# Shaping a minibinder for a HicA family toxin

A histidine on one of the target's strands marks this site, with a hydrophobic patch and several arginines nearby. The target is a HicA family toxin of a type II toxin-antitoxin system from Actinomycetes, and the binder is an 88-residue helical protein.

Target: MPVLVMAPLTSATMGEQWPSLRGRRMRAILERLCGDPVRREGSHCTFRSPKTGELFTFAYHDNREIRGHMVRRILVVDVGLKTEEARREAR

Starting binder: SEAEEIVRRVREDPDEFARPYLEAAERRPELARAAQELRDAARLLRGQIRGLDEEPEDAEDPDVRESFEMLLRRTIEVRRALEAALAA

Computed backbone of the complex, before any changes:
């Protein structure tokens, strides 16, 4: 009986990477795409997506590095951009 | 606890969580803004919960933690205010 050797292939097979962005830059992108926040409490901004009509929160300080997976989630899931659109915006 | 109950219910269905207060606001229009604020807060909190379920290590990011805690606190506070108004 052959012995199955399991190796994780998930990270090596991802052919696409999302850039990290500073909070300042991400907020500027969101302001361009969604307009002014509908609500601000300290460092927390609430935006409304013009594509979905739904609210979402952006809470990163301007100097914080936002990891690439979160950049993707904000642009694709929260704002509702297609993946290709989101990649162009995050460039 | 109240926080645990809210997280559990909001994870499952934030609109159902807010429904009793939206329905009460139909009879008492002065509560409509607060009931809408509760639904909005619950939907925002659901978004944070989904993000943390997808990537649990994000809970170590202080900005993510602060955002989650603020939304949870807001949800608790708005619900408490609605409950107090309905009890009067």
């Amino acid at each position: 009986m052959p012995v199955l050797v399991m190796a994780p292939l998930t990270s090596a097979t991802m052919g696409e990477q999302w850039p990290s962005l500073r909070g300042r830059r991400m907020r500027a992108i969101l302001e361009r795409l969604c307009g002014d926040p509908v609500r601000r409490e300290g460092s927390h901004c609430t935006f409304r997506s013009p594509k979905t009509g739904e609210l979402f929160t952006f809470a990163y300080h301007d100097n914080r590095e936002i990891r690439g997976h979160m950049v993707r989630r904000i642009l694709v899931v929260d704002v509702g951009l297609k993946t290709e659109e989101a990649r162009r915006e995050a460039r | 606890s109240e926080a645990e109950e809210i997280v559990r219910r909001v994870r499952e269905d934030p609109d159902e969580f807010a429904r009793p207060y939206l329905e009460a606001a139909e009879r008492r229009p002065e509560l409509a803004r607060a009931a809408q604020e509760l639904r909005d807060a619950a939907r925002l909190l659901r978004g944070q919960i989904r993000g943390l379920d997808e990537e649990p290590e994000d809970a170590e990011d202080p900005d993510v933690r602060e955002s989650f805690e603020m939304l949870l606190r807001r949800t608790i506070e708005v619900r408490r205010a609605l409950e107090a108004a309905l009890a009067a």

All structures and outcomes here are computed, so experiments might find otherwise. Every mutation is in the binder, and each mutant is compared with the parent, the best design so far.

## L52I and E66S

Binder L52 has no steady target contact, while E66 rests against target H44. Do L52I and E66S weaken the interaction?

Prediction: No, it tightens, and this mutant becomes the parent. S66 hydrogen-bonds to H44, while I52 stays out of contact. The new bond may help, though this pair alone cannot assign credit.

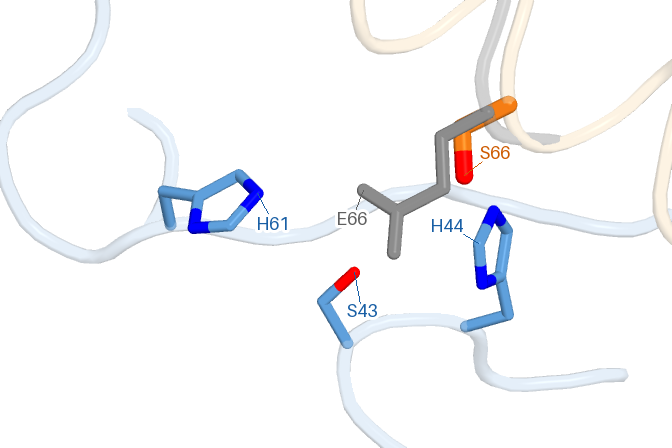
E66S beside target S43, H44 and H61, with the old side chain gray, the new one orange and target residues blue. Each close-up shows one of several predicted models, with close polar atoms joined by dashes; the text counts only contacts that most of the models share.

## P62Y and M70N

Binder P62 grazes target R64, and binder M70 lies against target E41 and H44. How would P62Y with M70N change engagement?

Prediction: It weakens sharply, and no reliable bound structure emerges. Either the bulky tyrosine or the loss of methionine's packing could be responsible.

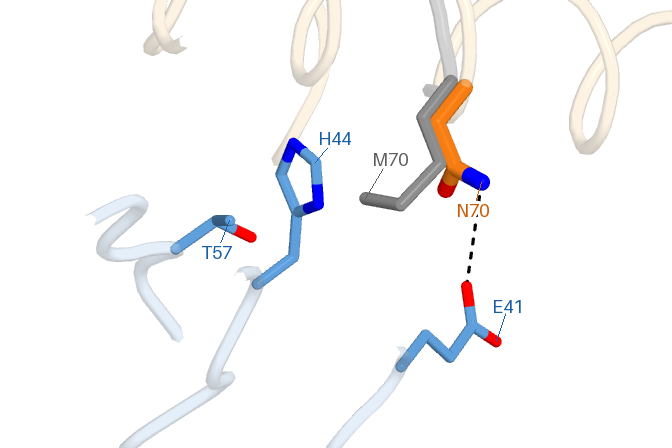
M70N with target E41, H44 and T57.

## L44A

Binder L44, on helix 3, nestles against target T46, L55 and F56. Is binding lost with L44A?

Prediction: Yes, it declines steeply, and the model cannot place the binder with confidence. Alanine is probably too short to cover this largely hydrophobic patch.

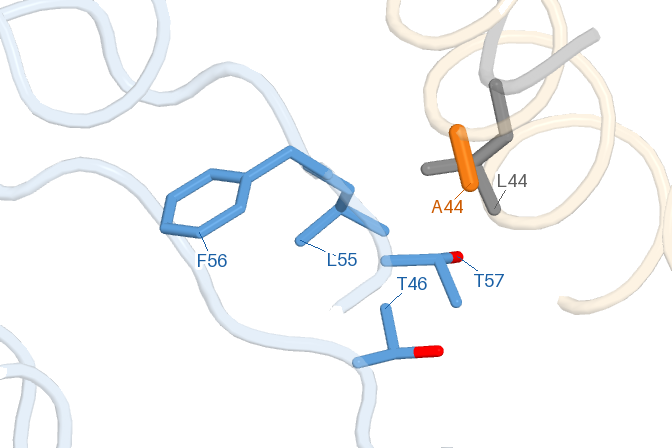
L44A with target T46, L55, F56 and T57.

## D58Q

Binder D58, on helix 4, forms salt bridges with target R67 and R73, hydrogen-bonds to H69 and touches M70. In which direction does D58Q push binding?

Prediction: Far downward. Glutamine still touches all but R67 and hydrogen-bonds to R73, but it cannot form salt bridges. This basic region seems to prefer a negative charge.

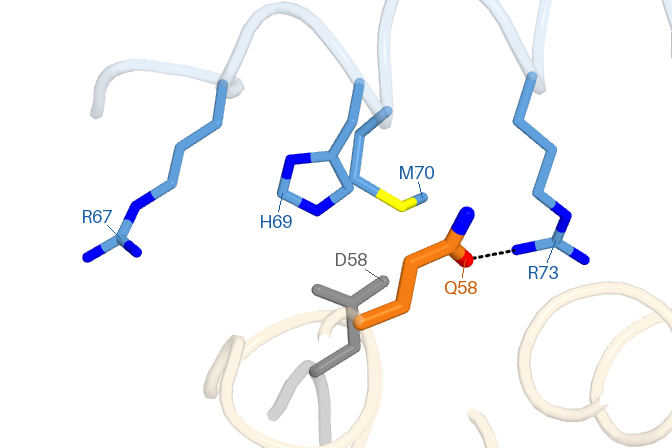
D58Q with target R67, H69, M70 and R73.

## L44E

The parent's L44 covers target T46, L55 and F56. Does L44E raise binding?

Prediction: It doesn't; it lowers it greatly. Glutamate hydrogen-bonds to target T46 and T57 and pairs with R39, which loses its bridge to binder E37. Contact with F56 disappears. As with alanine, the likely cost is lost hydrophobic packing, which the polar contacts do not repay.

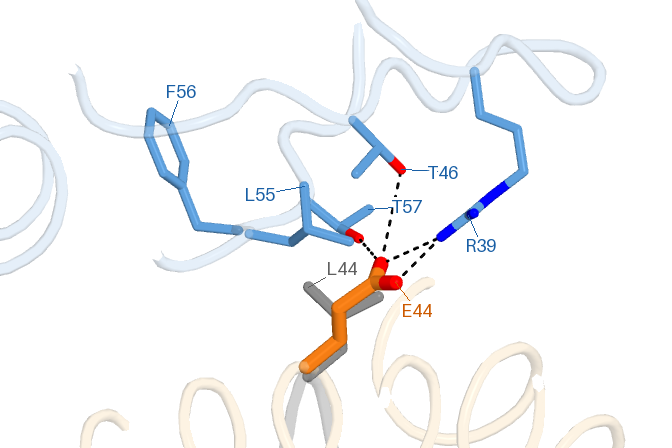
L44E with target R39, T46, L55, F56 and T57.

## D58E

Binder D58 engages target R67, H69, M70 and R73. Does D58E, which keeps the charge, weaken the interaction?

Prediction: Yes, it does. The longer glutamate only brushes R67 and M70, suggesting that in this parent the charge also needs the right reach.

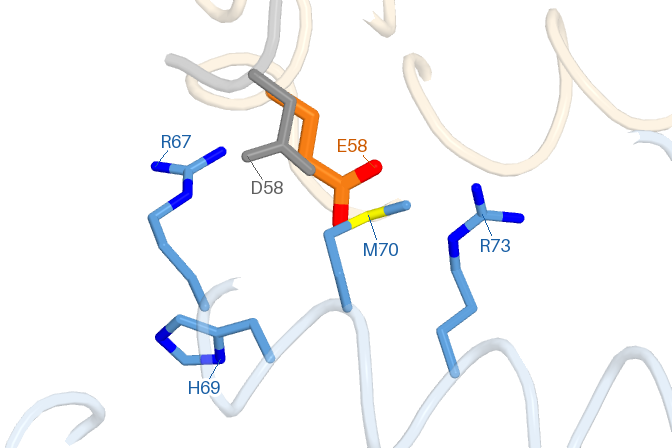
D58E with target R67, H69, M70 and R73.

## E37K

Binder E37, on helix 3, forms a salt bridge with target R39. How would E37K change engagement?

Prediction: It weakens engagement. Lysine finds no steady partner, as expected for a positive charge near arginine. A new bridge from binder D61 to target R64 does not compensate.

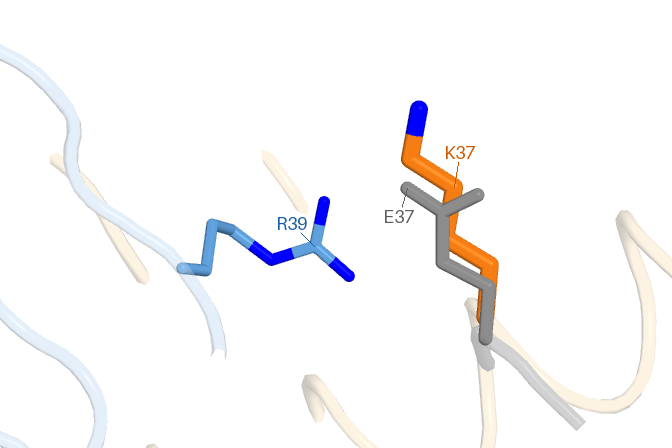
E37K with target R39.

## P62W

Binder P62, on helix 5, lightly touches target R64. Is binding lost with P62W?

Prediction: Yes, it falls sharply. Tryptophan leans on target H61, which loses a hydrogen bond to binder D63. A large ring may disturb its neighbor, which would also fit the earlier tyrosine mutant.

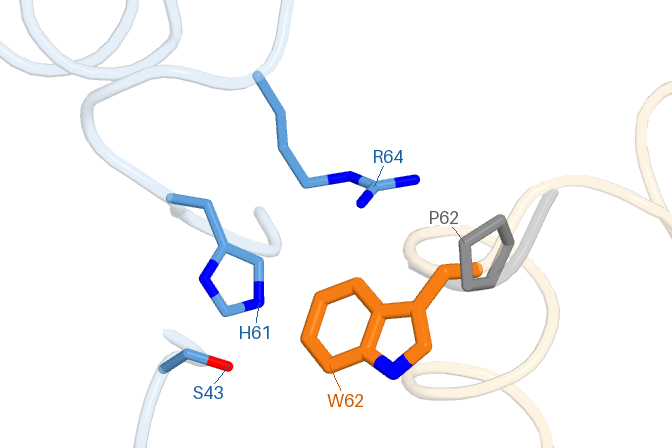
P62W with target S43, H61 and R64.

## E37Q and R74M

Binder E37 pairs with target R39. Binder R74 lies against that same arginine, despite their like charges, and bridges to target E41. In which direction do E37Q and R74M push binding?

Prediction: Steeply downward. Q37 has no lasting contact, and M74 only skims R39 and E41. Both salt bridges are gone, and their separate costs are unknown.

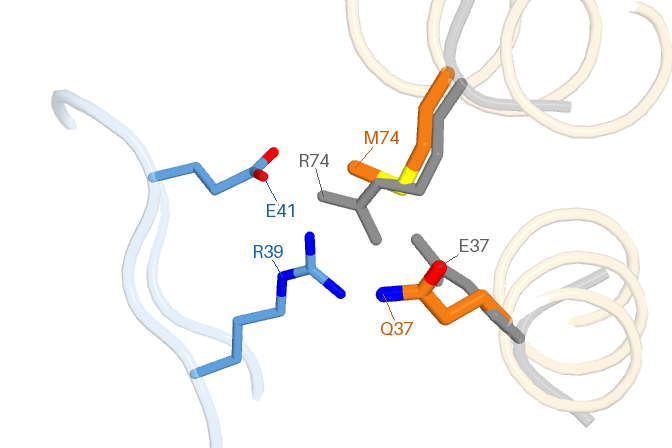
R74M and E37Q with target R39 and E41.

## S67A

Binder S67, on helix 5, hydrogen-bonds to target H44. Does S67A raise binding?

Prediction: It does, and this mutant is the new parent. Alanine lightly touches target H44, T57 and A59. Elsewhere, binder D61 bridges to target R64 and binder G47 hydrogen-bonds to target R73, which loses its bridge to binder D58. A small nonpolar group may let the helix settle better, though the contacts give no simple explanation.

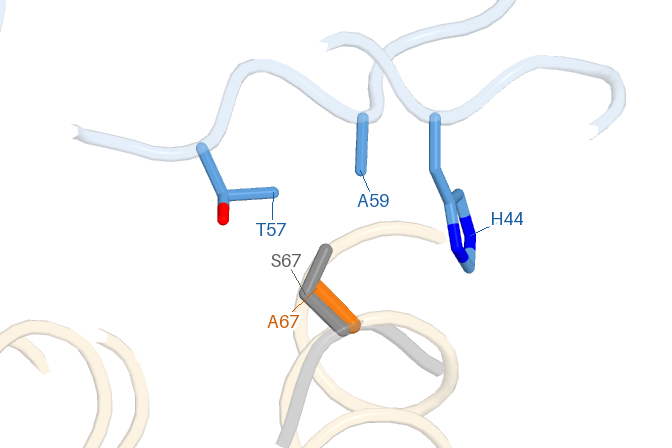
S67A with target H44, T57 and A59.

## S66E

Binder S66 hydrogen-bonds to target H44. Does S66E, restoring the starting residue, weaken the interaction?

Prediction: Yes, it weakens it. Glutamate rests on H44 without the hydrogen bond. This reversal suggests that serine contributed to the gain seen alongside L52I.

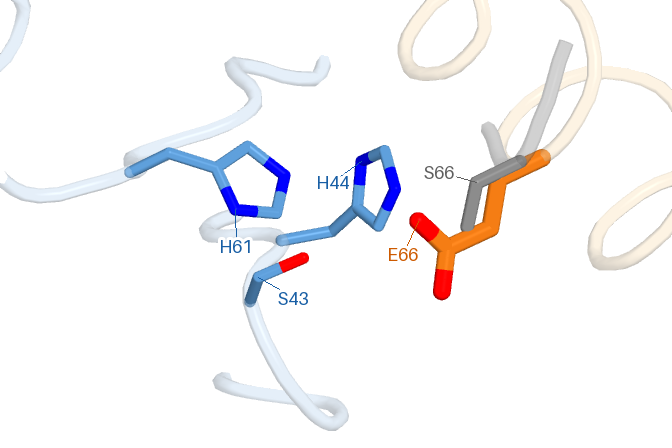
S66E with target S43, H44 and H61.

## D58E in the S67A parent

Binder D58 now bridges to target R67 and hydrogen-bonds to H69. How would D58E change engagement here?

Prediction: It leaves engagement about unchanged, and the parent stays. This time glutamate keeps both interactions, so tolerance for its extra length appears to depend on the surrounding interface.

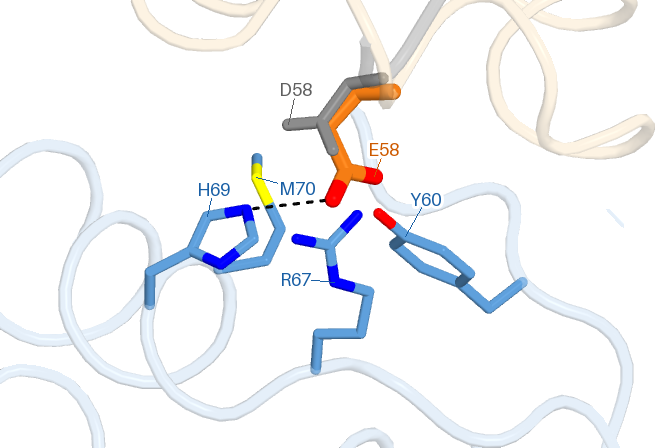
D58E with target Y60, R67, H69 and M70.

## D63N

Binder D63, on helix 5, touches target Y60, bridges to R64 and hydrogen-bonds to the backbone and side chain of H61. Is binding lost with D63N?

Prediction: Yes, it drops heavily. Asparagine hydrogen-bonds to target R64 and the A59 backbone, but the salt bridge and the bonds to H61 vanish. Despite its similar shape, the neutral amide apparently cannot hold this loop as a carboxylate does.

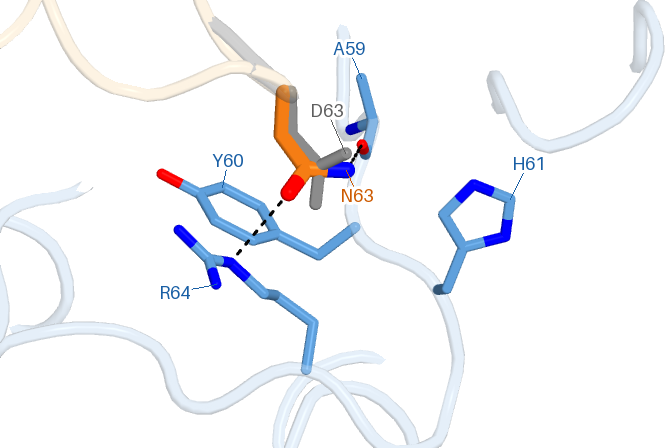
D63N with target A59, Y60, H61 and R64, the old binder laid onto the new pose.

## G51L

Binder G51, on helix 3, makes faint contact with target R73. In which direction does G51L push binding?

Prediction: Upward, and this mutant becomes the parent. Leucine packs against target M70, while binder E55 shifts from target H69 to M70 and R73, gaining a salt bridge. Added hydrophobic contact probably helps, and leucine also suits a helix better than glycine.

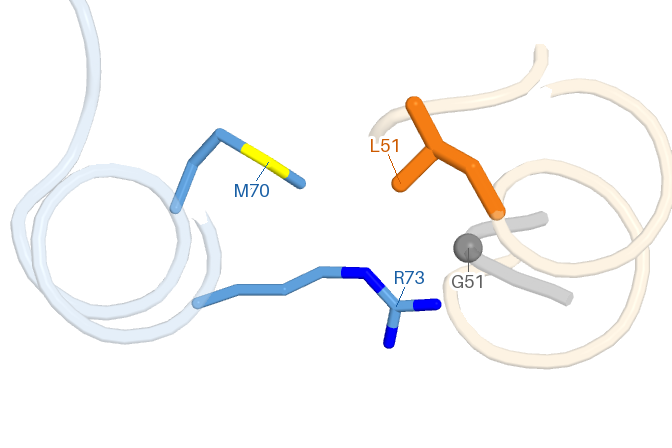
G51L with target M70 and R73.

## L51Q and E55D

Binder L51 and the loop residue E55 both touch target M70, and E55 bridges to target R73. Do L51Q and E55D raise binding?

Prediction: They don't; they lower it greatly. Q51 lies against R73, and the shorter D55 hydrogen-bonds to target H69. Losing the M70 packing, the salt bridge or both could explain the drop.

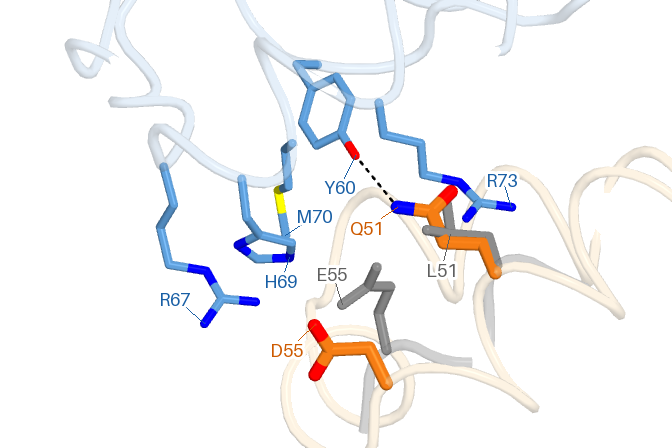
E55D and L51Q with target Y60, R67, H69, M70 and R73.

## L22R and A67R

Binder L22, on helix 2, has no steady target contact, and A67 brushes target H44, T57 and A59. Do L22R and A67R weaken the interaction?

Prediction: Yes, severely. Binder R67 presses on target T57, and contacts elsewhere disappear, including binder E37's bridge to target R39. Crowding is plausible, but R22, which still does not engage the target, might instead unsettle the binder's fold.

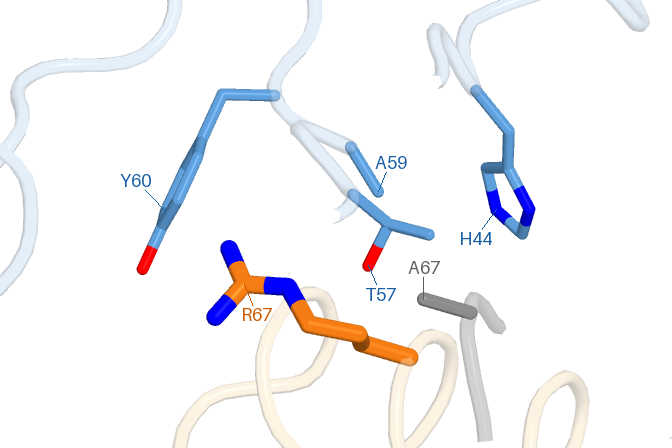
A67R with target H44, T57, A59 and Y60.

## R43E

Binder R43, on helix 3, forms a salt bridge with target E54. How would R43E change engagement?

Prediction: It weakens engagement. Glutamate hydrogen-bonds to the backbone of target L55 but sits close to the target's E54, probably turning attraction into repulsion.

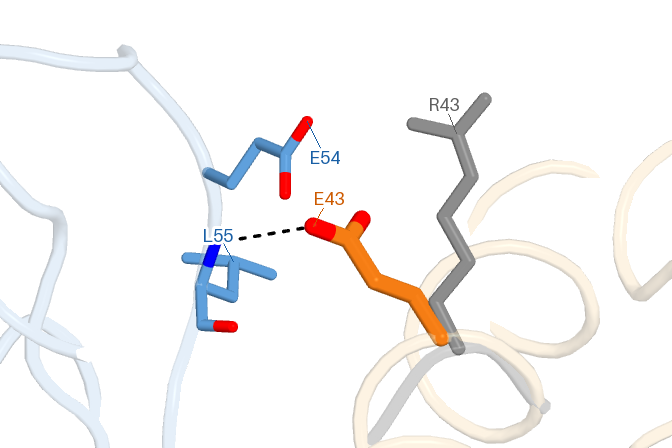
R43E with target E54 and L55.

## What this target wants

The best design carries G51L, L52I, E66S and S67A. It is predicted to bind far better than the start, with a confidently modelled interface.

Final binder: SEAEEIVRRVREDPDEFARPYLEAAERRPELARAAQELRDAARLLRGQIRLIDEEPEDAEDPDVRSAFEMLLRRTIEVRRALEAALAA

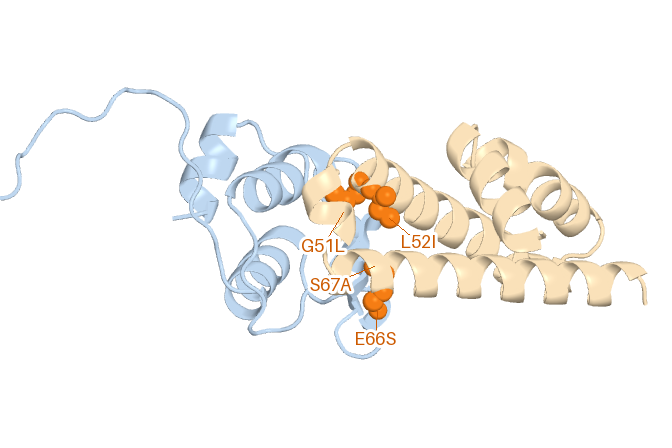
The final complex, with the target pale blue, the binder pale orange and side chains that differ from the start as orange spheres.

The predictions favor leucine at binder position 44, over target T46, L55 and F56, and at binder position 51, against target M70. Near target H44 they favor small side chains, serine at binder position 66 and alanine at 67.

They also favor matched charges: binder D63 at target H61 and R64, an acid at binder position 58 near target R67 and H69, binder E37 opposite target R39, and binder R43 opposite target E54. Binder E55, M70 and R74 look worth keeping, though each is changed only in a pair.

The changes to avoid, by these predictions, are shrinking or charging binder L44, neutralizing D58 or D63, reversing the charge of E37 or R43, and replacing P62 with a bulky ring.